# Minibinder mutations against a lactococcin 972 family bacteriocin

The target is a lactococcin 972 family bacteriocin from Bacillota.

Target sequence: MDNYNGLVRSEVLDQPSTQDGTALRKITSGSKDGGYWIRGTNSTKVISKYKHYKKAGRASVVNKYGEYRDGGWKKAGVFSSAQVRKTSSGNKAYYDHK

Starting binder: MTEDELIEILMKLDDMQQAIQEFLENLPDDEENKARAAAAEERKDEIQPLQDEVIARIEAVRAEEEEEEEEEEQ

Modelled complex:
Amino acid sequence: MDNYNGLVRSEVLDQPSTQDGTALRKITSGSKDGGYWIRGTNSTKVISKYKHYKKAGRASVVNKYGEYRDGGWKKAGVFSSAQVRKTSSGNKAYYDHK
Amino acid sequence: MTEDELIEILMKLDDMQQAIQEFLENLPDDEENKARAAAAEERKDEIQPLQDEVIARIEAVRAEEEEEEEEEEQ
Repeated sequence: MDNYNGLVRSEVLDQPSTQDGTALRKITSGSKDGGYWIRGTNSTKVISKYKHYKKAGRASVVNKYGEYRDGGWKKAGVFSSAQVRKTSSGNKAYYDHK
Repeated sequence: MTEDELIEILMKLDDMQQAIQEFLENLPDDEENKARAAAAEERKDEIQPLQDEVIARIEAVRAEEEEEEEEEEQ
């Protein structure tokens, strides 16, 4: 539905939003838009962690029931971090910067 | 050390930073606690370069993996 209603700057399509098996960990990370983004799922949670090297950064997550967690804006160099319980599908991770 | 292991270390460092932030949020804002607040802020600042070191190592591991893939091509 509108479970991520406009906080999206990027959506990870192949990691937190689909069936990832029962016990498999699917956490990836990398440089994104002048920052560093860690995202994915473990056995129980959807995870997003983002820091921008020069701007404020923000990470957030949502599951298929619209349960949303926001890590808040953090100053340059500091990770914003969010997690919420994982659902069978519809799990999404987001980052933003300003 | 593998990329996955380095990512786990990076997340553990962030867990430490989040715990320090929660400590600071629950610390009374008064004169008696100012020194403890300053020490906790300093510890938060010390974690940031450790995270950047781990990120640099992740990037180095990725660069090595890319070189190995290129060697397999003829």

All structures and outcomes here are computed predictions about the interface, not measurements.

## L10T and Q51R

The L10T/Q51R mutant's engagement with the target likely fades sharply, leaving no reliable pose. In the starting binder, L10 on helix 1 rests against target Y36 and I38, and Q51 on helix 2 lies against target F79. Threonine offers less hydrophobic surface and arginine brings a positive charge near target K51, so either could be responsible.

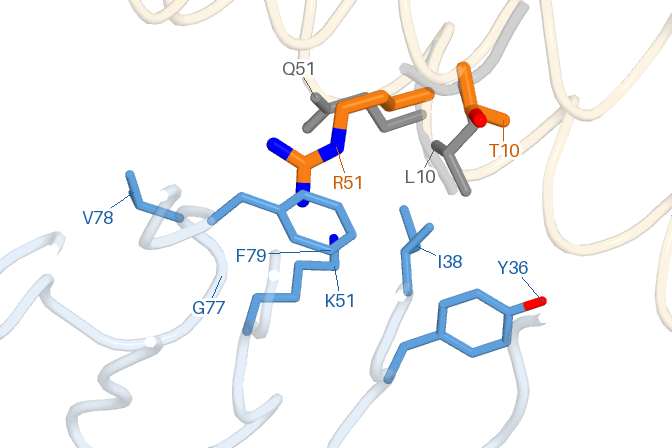
L10T and Q51R overlaid on the earlier pose near target Y36, I38, K51 and F79, with old side chains gray, new ones orange and target residues blue. Each close-up shows one of several predicted models, with close polar atoms joined by dashes; a bond that most other predictions lack is treated as absent in the text.

## L10R

Bearing L10R, the binder is predicted to bind far less strongly, and the model cannot place it with confidence. A charged side chain probably suits the hydrophobic patch of target Y36 and I38 poorly. The starting design remains the running best.

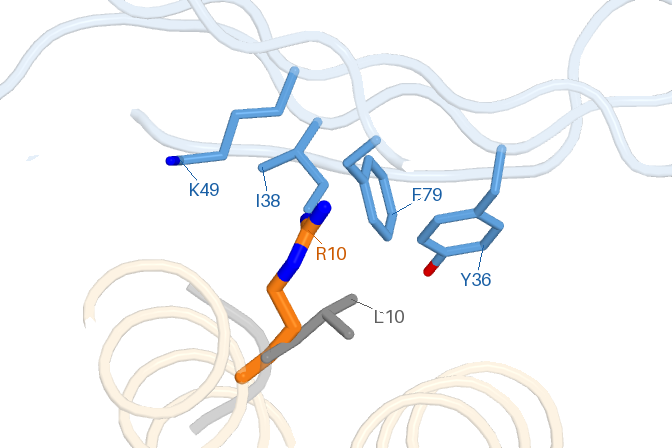
L10R overlaid on the earlier pose beside target Y36 and I38.

## E72Q

For the E72Q mutant, binding probably persists unchanged. Position 72 lies at the acidic end of helix 2, and neither glutamate nor glutamine makes a lasting target contact there. The mutation is not kept.

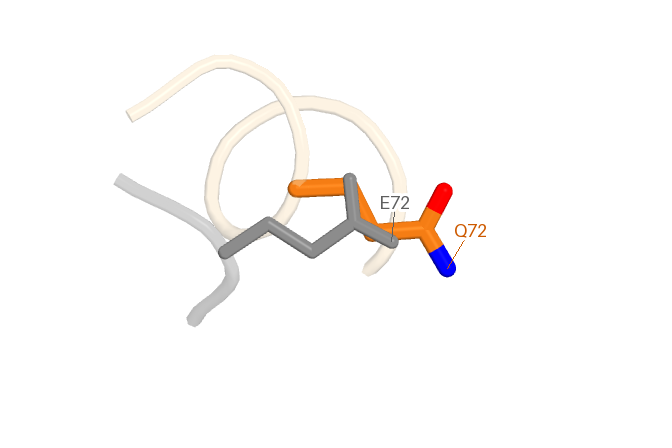
E72Q, with the old binder overlaid on the new pose and no target residue close enough to draw.

## D14E and R62Y

Engagement likely weakens greatly in the D14E/R62Y mutant, which has no dependable pose. Binder D14 on helix 1 packs against target K49 and F79, forms a salt bridge with that lysine and hydrogen-bonds to target S81. Binder R62 on helix 2 hydrogen-bonds to target S29, including its backbone. The longer glutamate may not fit, or tyrosine may fail to replace arginine's bonds.

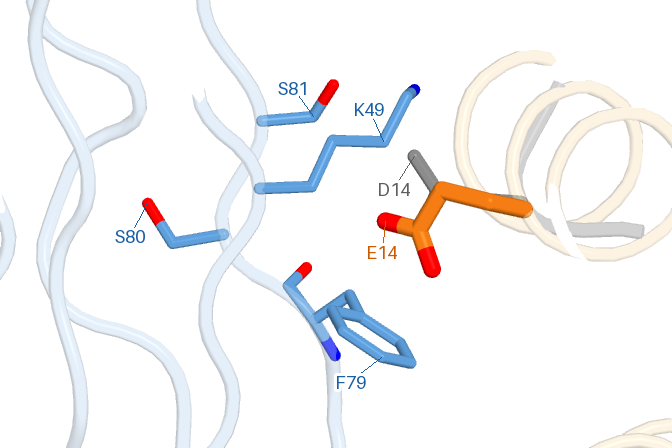
D14E overlaid on the earlier pose near target K49, F79 and S81.

## D14W

With D14W, the binder is expected to bind much less strongly, and its placement becomes uncertain. Tryptophan cannot form aspartate's salt bridge to target K49, and its double ring is probably too large for the space beside target F79.

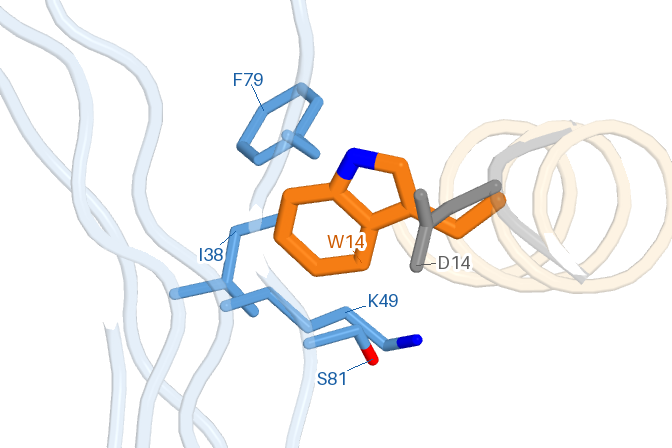
D14W overlaid on the earlier pose among target I38, K49, F79 and S81.

## I7F and Q48N

For the I7F/Q48N mutant, binding probably deteriorates severely, with no convincing pose. Both original residues make only glancing contacts: I7 on helix 1 with target I27, S29 and I38, and Q48 on helix 2 with target G77 and V78. These do little to explain so large a loss, though a rigid phenyl ring might crowd the target's strands.

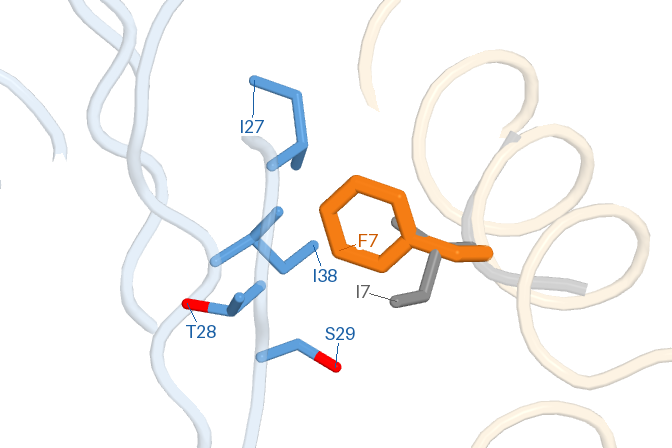
I7F overlaid on the earlier pose near target I27, T28, S29 and I38.

## Q17E

The Q17E mutant's engagement likely remains steady. Binder Q17 on helix 1 has no persistent target contact, whereas glutamate accepts a hydrogen bond from the backbone of target F79. That bond brings no clear gain here, so the running best keeps Q17.

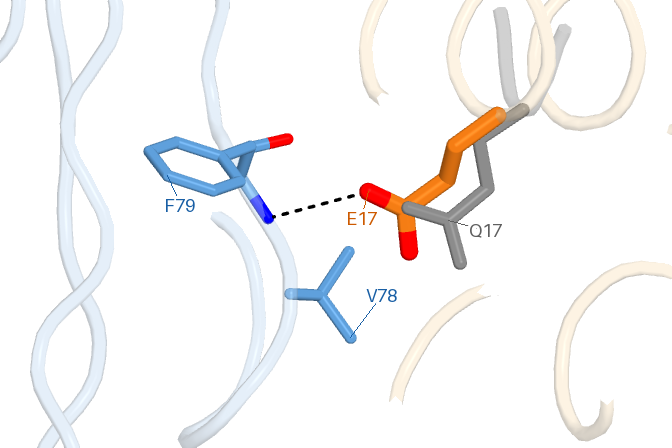
Q17E beside target V78 and F79.

## Q18G

Bearing Q18G, the binder is predicted to bind with about the same strength. Glycine gives up the packing of binder Q18 against target S81, which suggests that this helix 1 contact contributes little. The mutation is set aside.

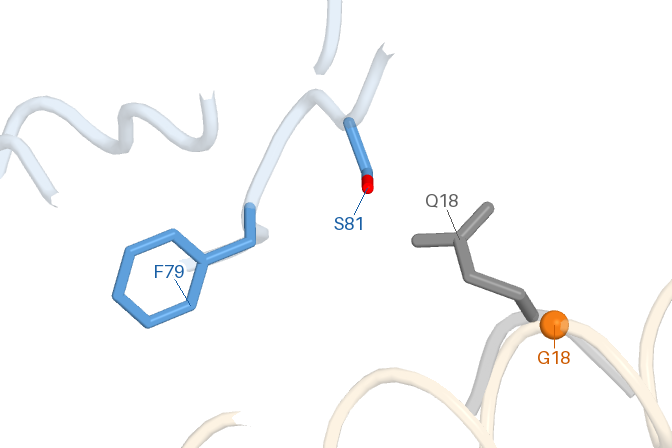
Q18G near target F79 and S81.

## E3R

For the E3R mutant, binding probably improves. Neither residue at this position near the start of helix 1 holds a steady target contact. The gains appear on helix 2, where binder I55 now packs against target F79, and binder E59 both packs against and hydrogen-bonds to target Y36. The charge reversal may shift how the binder settles, but local contacts do not explain it. This mutant becomes the running best.

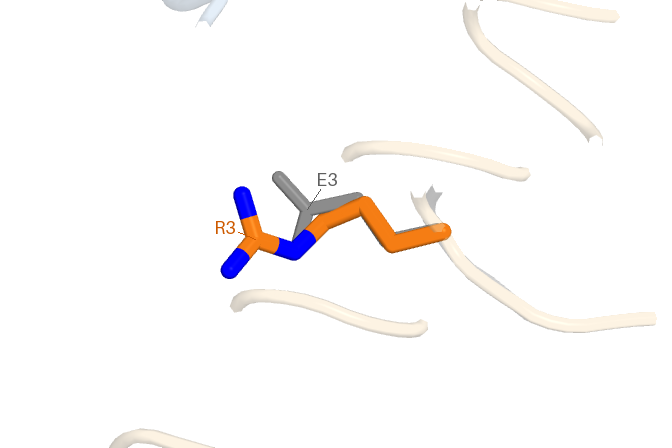
E3R, with no target residue close enough to draw.

## I7F and I55M

The I7F/I55M mutant's engagement likely drops steeply, and no trustworthy pose emerges. In the running best, I7 packs against target I27 and S29, and I55 against target Y36 and F79. Flexible methionine may fit those rings less well than branched isoleucine. I7F has now appeared in two large losses, which casts suspicion on it, though it is accompanied both times.

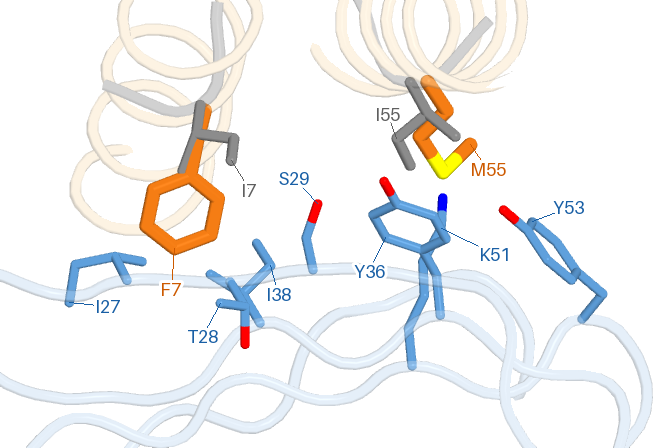
I55M and I7F overlaid on the earlier pose near target I27, S29, Y36 and I38.

## I58F and E59P

With I58F and E59P, the binder is expected to bind far more weakly and has no well-defined position. Binder I58 only grazes target S29 and Y36, while E59 packs against and hydrogen-bonds to that tyrosine. Proline cannot make this side-chain bond and tends to disrupt a helix, making it a plausible cause, but the added bulk at 58 could also matter.

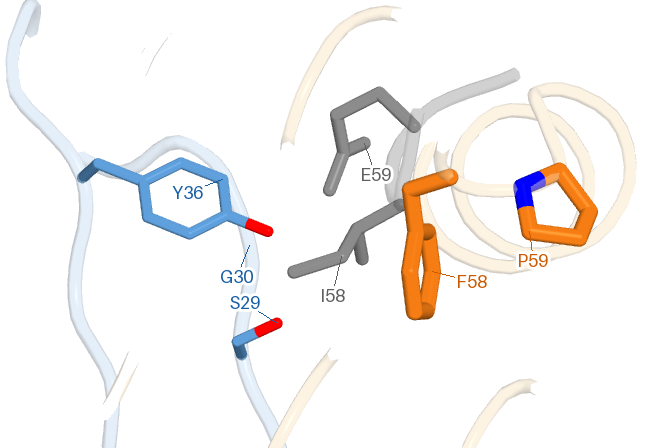
E59P and I58F overlaid on the earlier pose near target S29, G30 and Y36.

## D14A and D52E

For the D14A/D52E mutant, binding probably strengthens. Alanine at 14 gives up the contacts with target K49 and S81 but still packs against target F79. On helix 2, the longer glutamate at 52 keeps the salt bridge to target K51 and reaches target Y53, adding packing and a hydrogen bond.

Binder Q17 now lies against target V78 and hydrogen-bonds to the backbone of target G77 and F79. Meanwhile, binder Q18 loses its contacts with target F79 and S81, and binder I55 leaves target F79. The aspartate's salt bridge at 14 is evidently dispensable here, and small size may matter more, though neither mutation can be credited separately. Both join the running best.

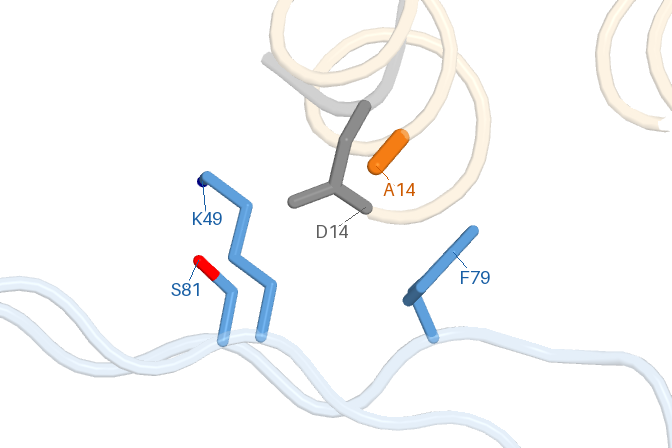
D14A near target K49, F79 and S81.

## M11D and A14F

Engagement likely falls away sharply for the M11D/A14F mutant, whose pose is unreliable. Binder M11 on helix 1 packs against target I27, I38 and K49, so aspartate would put a charge on a largely hydrophobic surface. Phenylalanine at 14 may crowd target F79, as tryptophan perhaps does. Either could account for the loss.

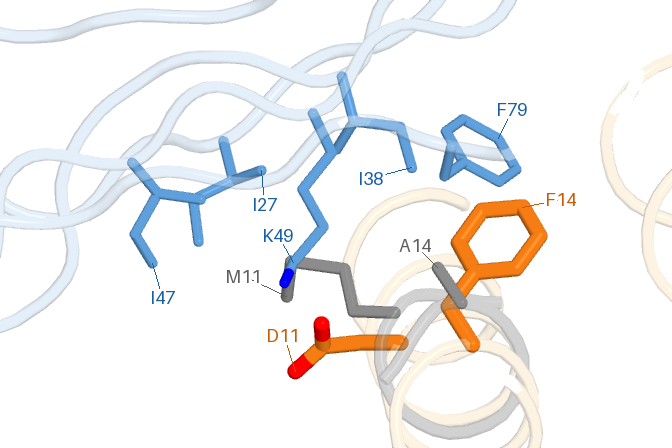
M11D and A14F overlaid on the earlier pose near target I27, I38, K49 and F79.

## E8D and E52R

Bearing E8D and E52R, the binder is predicted to bind about as strongly as the running best. Arginine at 52 loses the contacts with target K51 and Y53. On helix 1, E8 only brushes target I27, whereas D8 forms a salt bridge with target R25. Binder D4 also pairs with that arginine, and binder I7 slips off target S29. Gains and losses may cancel, and neither mutation is kept.

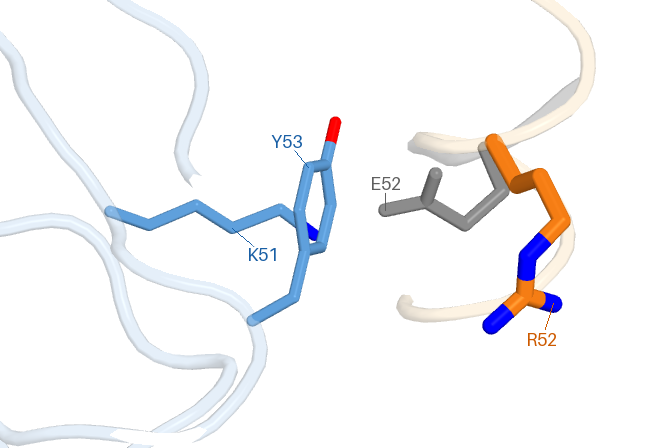
E52R near target K51 and Y53.

## Q17E and Q21V

For the Q17E/Q21V mutant, binding probably improves. Glutamate at 17 keeps the packing against target V78 and the backbone hydrogen bond to target F79, but loses the bond to target G77. One helical turn along, Q21 has no lasting contact, whereas valine rests against target K74, presumably on its hydrocarbon stem. Binder M11 also gains target I47.

Q17E alone makes little difference in the starting design, which hints at a role for valine, but the background has since changed. Both mutations enter the running best.

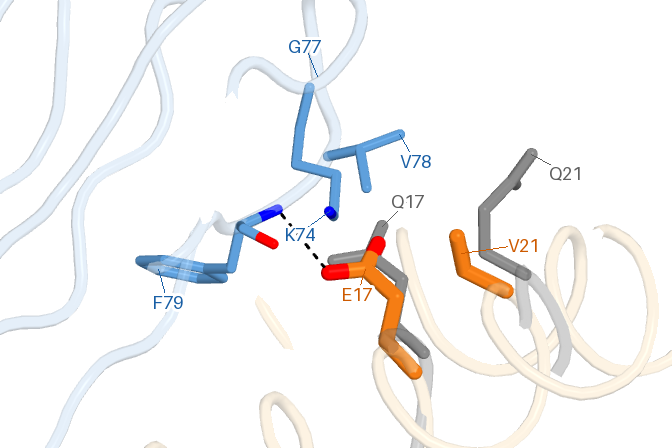
Q17E and Q21V near target K74, G77, V78 and F79.

## E8R and I58V

The E8R/I58V mutant's engagement likely holds steady. Arginine at 8 loses the faint contact with target I27, while valine at 58 skims target S29 and Y36 just as isoleucine does. Binder M11 no longer reaches target I47. Both mutated positions seem peripheral, and the running best stands.

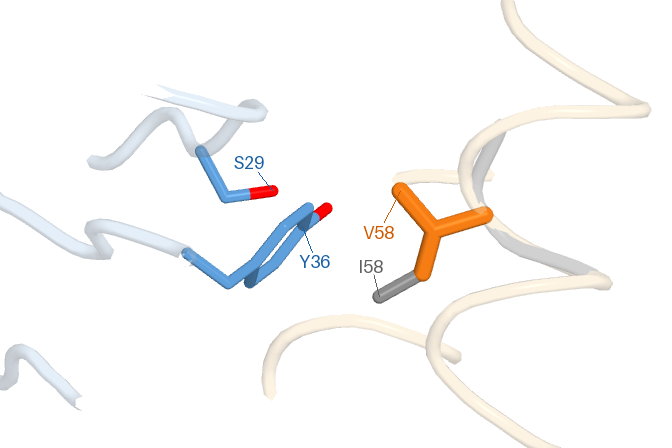
I58V beside target S29 and Y36.

## M11Q

With M11Q, the binder is expected to bind with essentially unchanged strength. Glutamine still packs against target I38 and K49, although it loses target I27 and I47. An uncharged side chain of similar length appears sufficient here, even a polar one. The running best retains methionine.

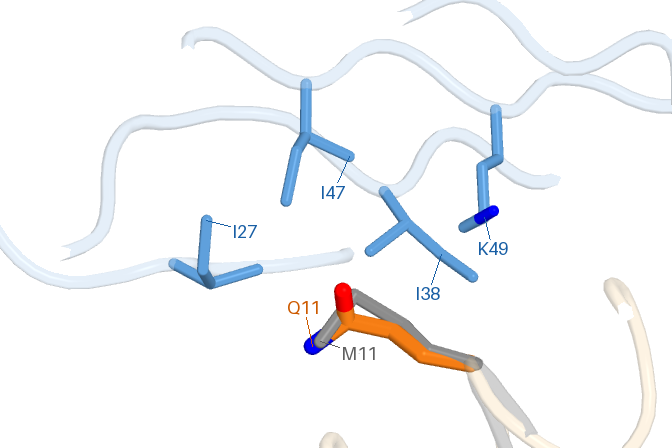
M11Q among target I27, I38, I47 and K49.

## E17A

For the E17A mutant, binding probably worsens greatly, and the model finds no secure pose. Alanine is too short to match glutamate's packing against target V78, and its side chain cannot hydrogen-bond to the backbone of target F79. Although position 17 makes no steady contact in the starting design, the running best seems to depend on this grip on the loop.

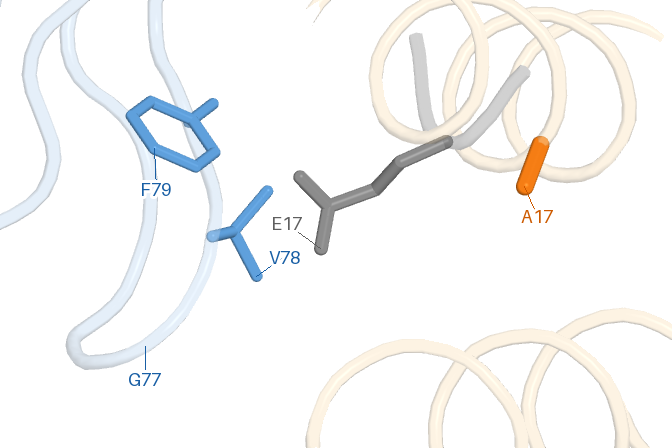
E17A overlaid on the earlier pose near target G77, V78 and F79.

## Q48M and R62K

The Q48M/R62K mutant's engagement likely stays about level. Methionine at 48 packs against target G77, which glutamine only grazes. Lysine at 62 preserves arginine's hydrogen bond to the backbone of target S29, suggesting that either long donor serves. Binder I7 also gains target I27. Neither mutation is carried forward.

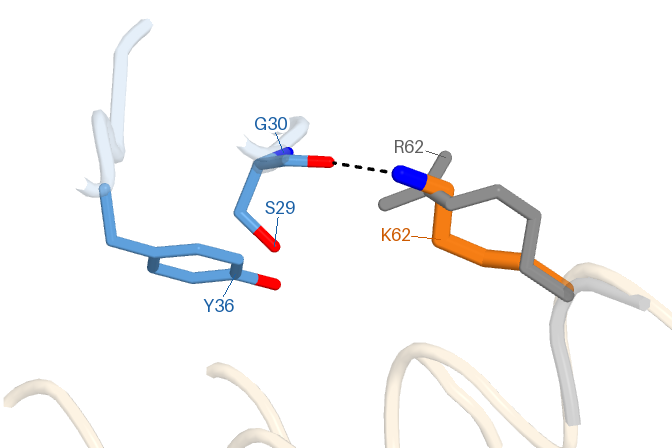
R62K near target S29, G30 and Y36.

## The final design

The overall best carries E3R, D14A, Q17E, Q21V and D52E. It is predicted to bind far better than the starting design, with a confidently modelled interface.

Final binder: MTRDELIEILMKLADMEQAIVEFLENLPDDEENKARAAAAEERKDEIQPLQEEVIARIEAVRAEEEEEEEEEEQ

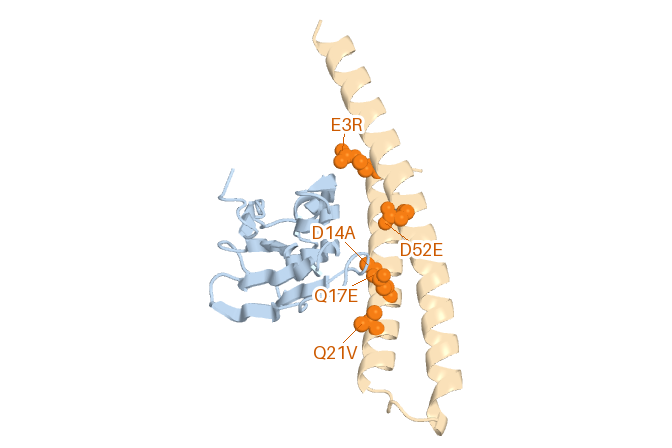
The final complex, with the target pale blue, the binder pale orange and side chains that differ from the start as orange spheres.

## What the target wants from a binder

The predictions favor nonpolar side chains from helix 1 against the target's strands: I7 on target T28 and S29, L10 on target Y36 and I38, and M11 on target I27, I38, I47 and K49. Glutamine is tolerated at 11. Alanine fits at 14 beside target F79, while binder D15 supplies the salt bridge to target K49. At the target's loop, the predictions favor a long hydrogen-bond acceptor at 17 for the backbone of F79, accompanied by valine at 21 against target K74.

On helix 2, the favored design places Q51 against target F79 and K51, E52 against target K51 and Y53, and I55 and E59 against target Y36. The contacts at 52 can be lost when new ones form at target R25. Arginine or lysine at 62 reaches the backbone of target S29. Arginine is also favored at 3, without a direct contact to explain it.

The clearest things to avoid, according to the predictions, are arginine at 10, tryptophan at 14 and alanine at 17, each very costly alone. Phenylalanine at 7 or 14, aspartate at 11 and proline at 59 are also suspect, though each appears only alongside another mutation.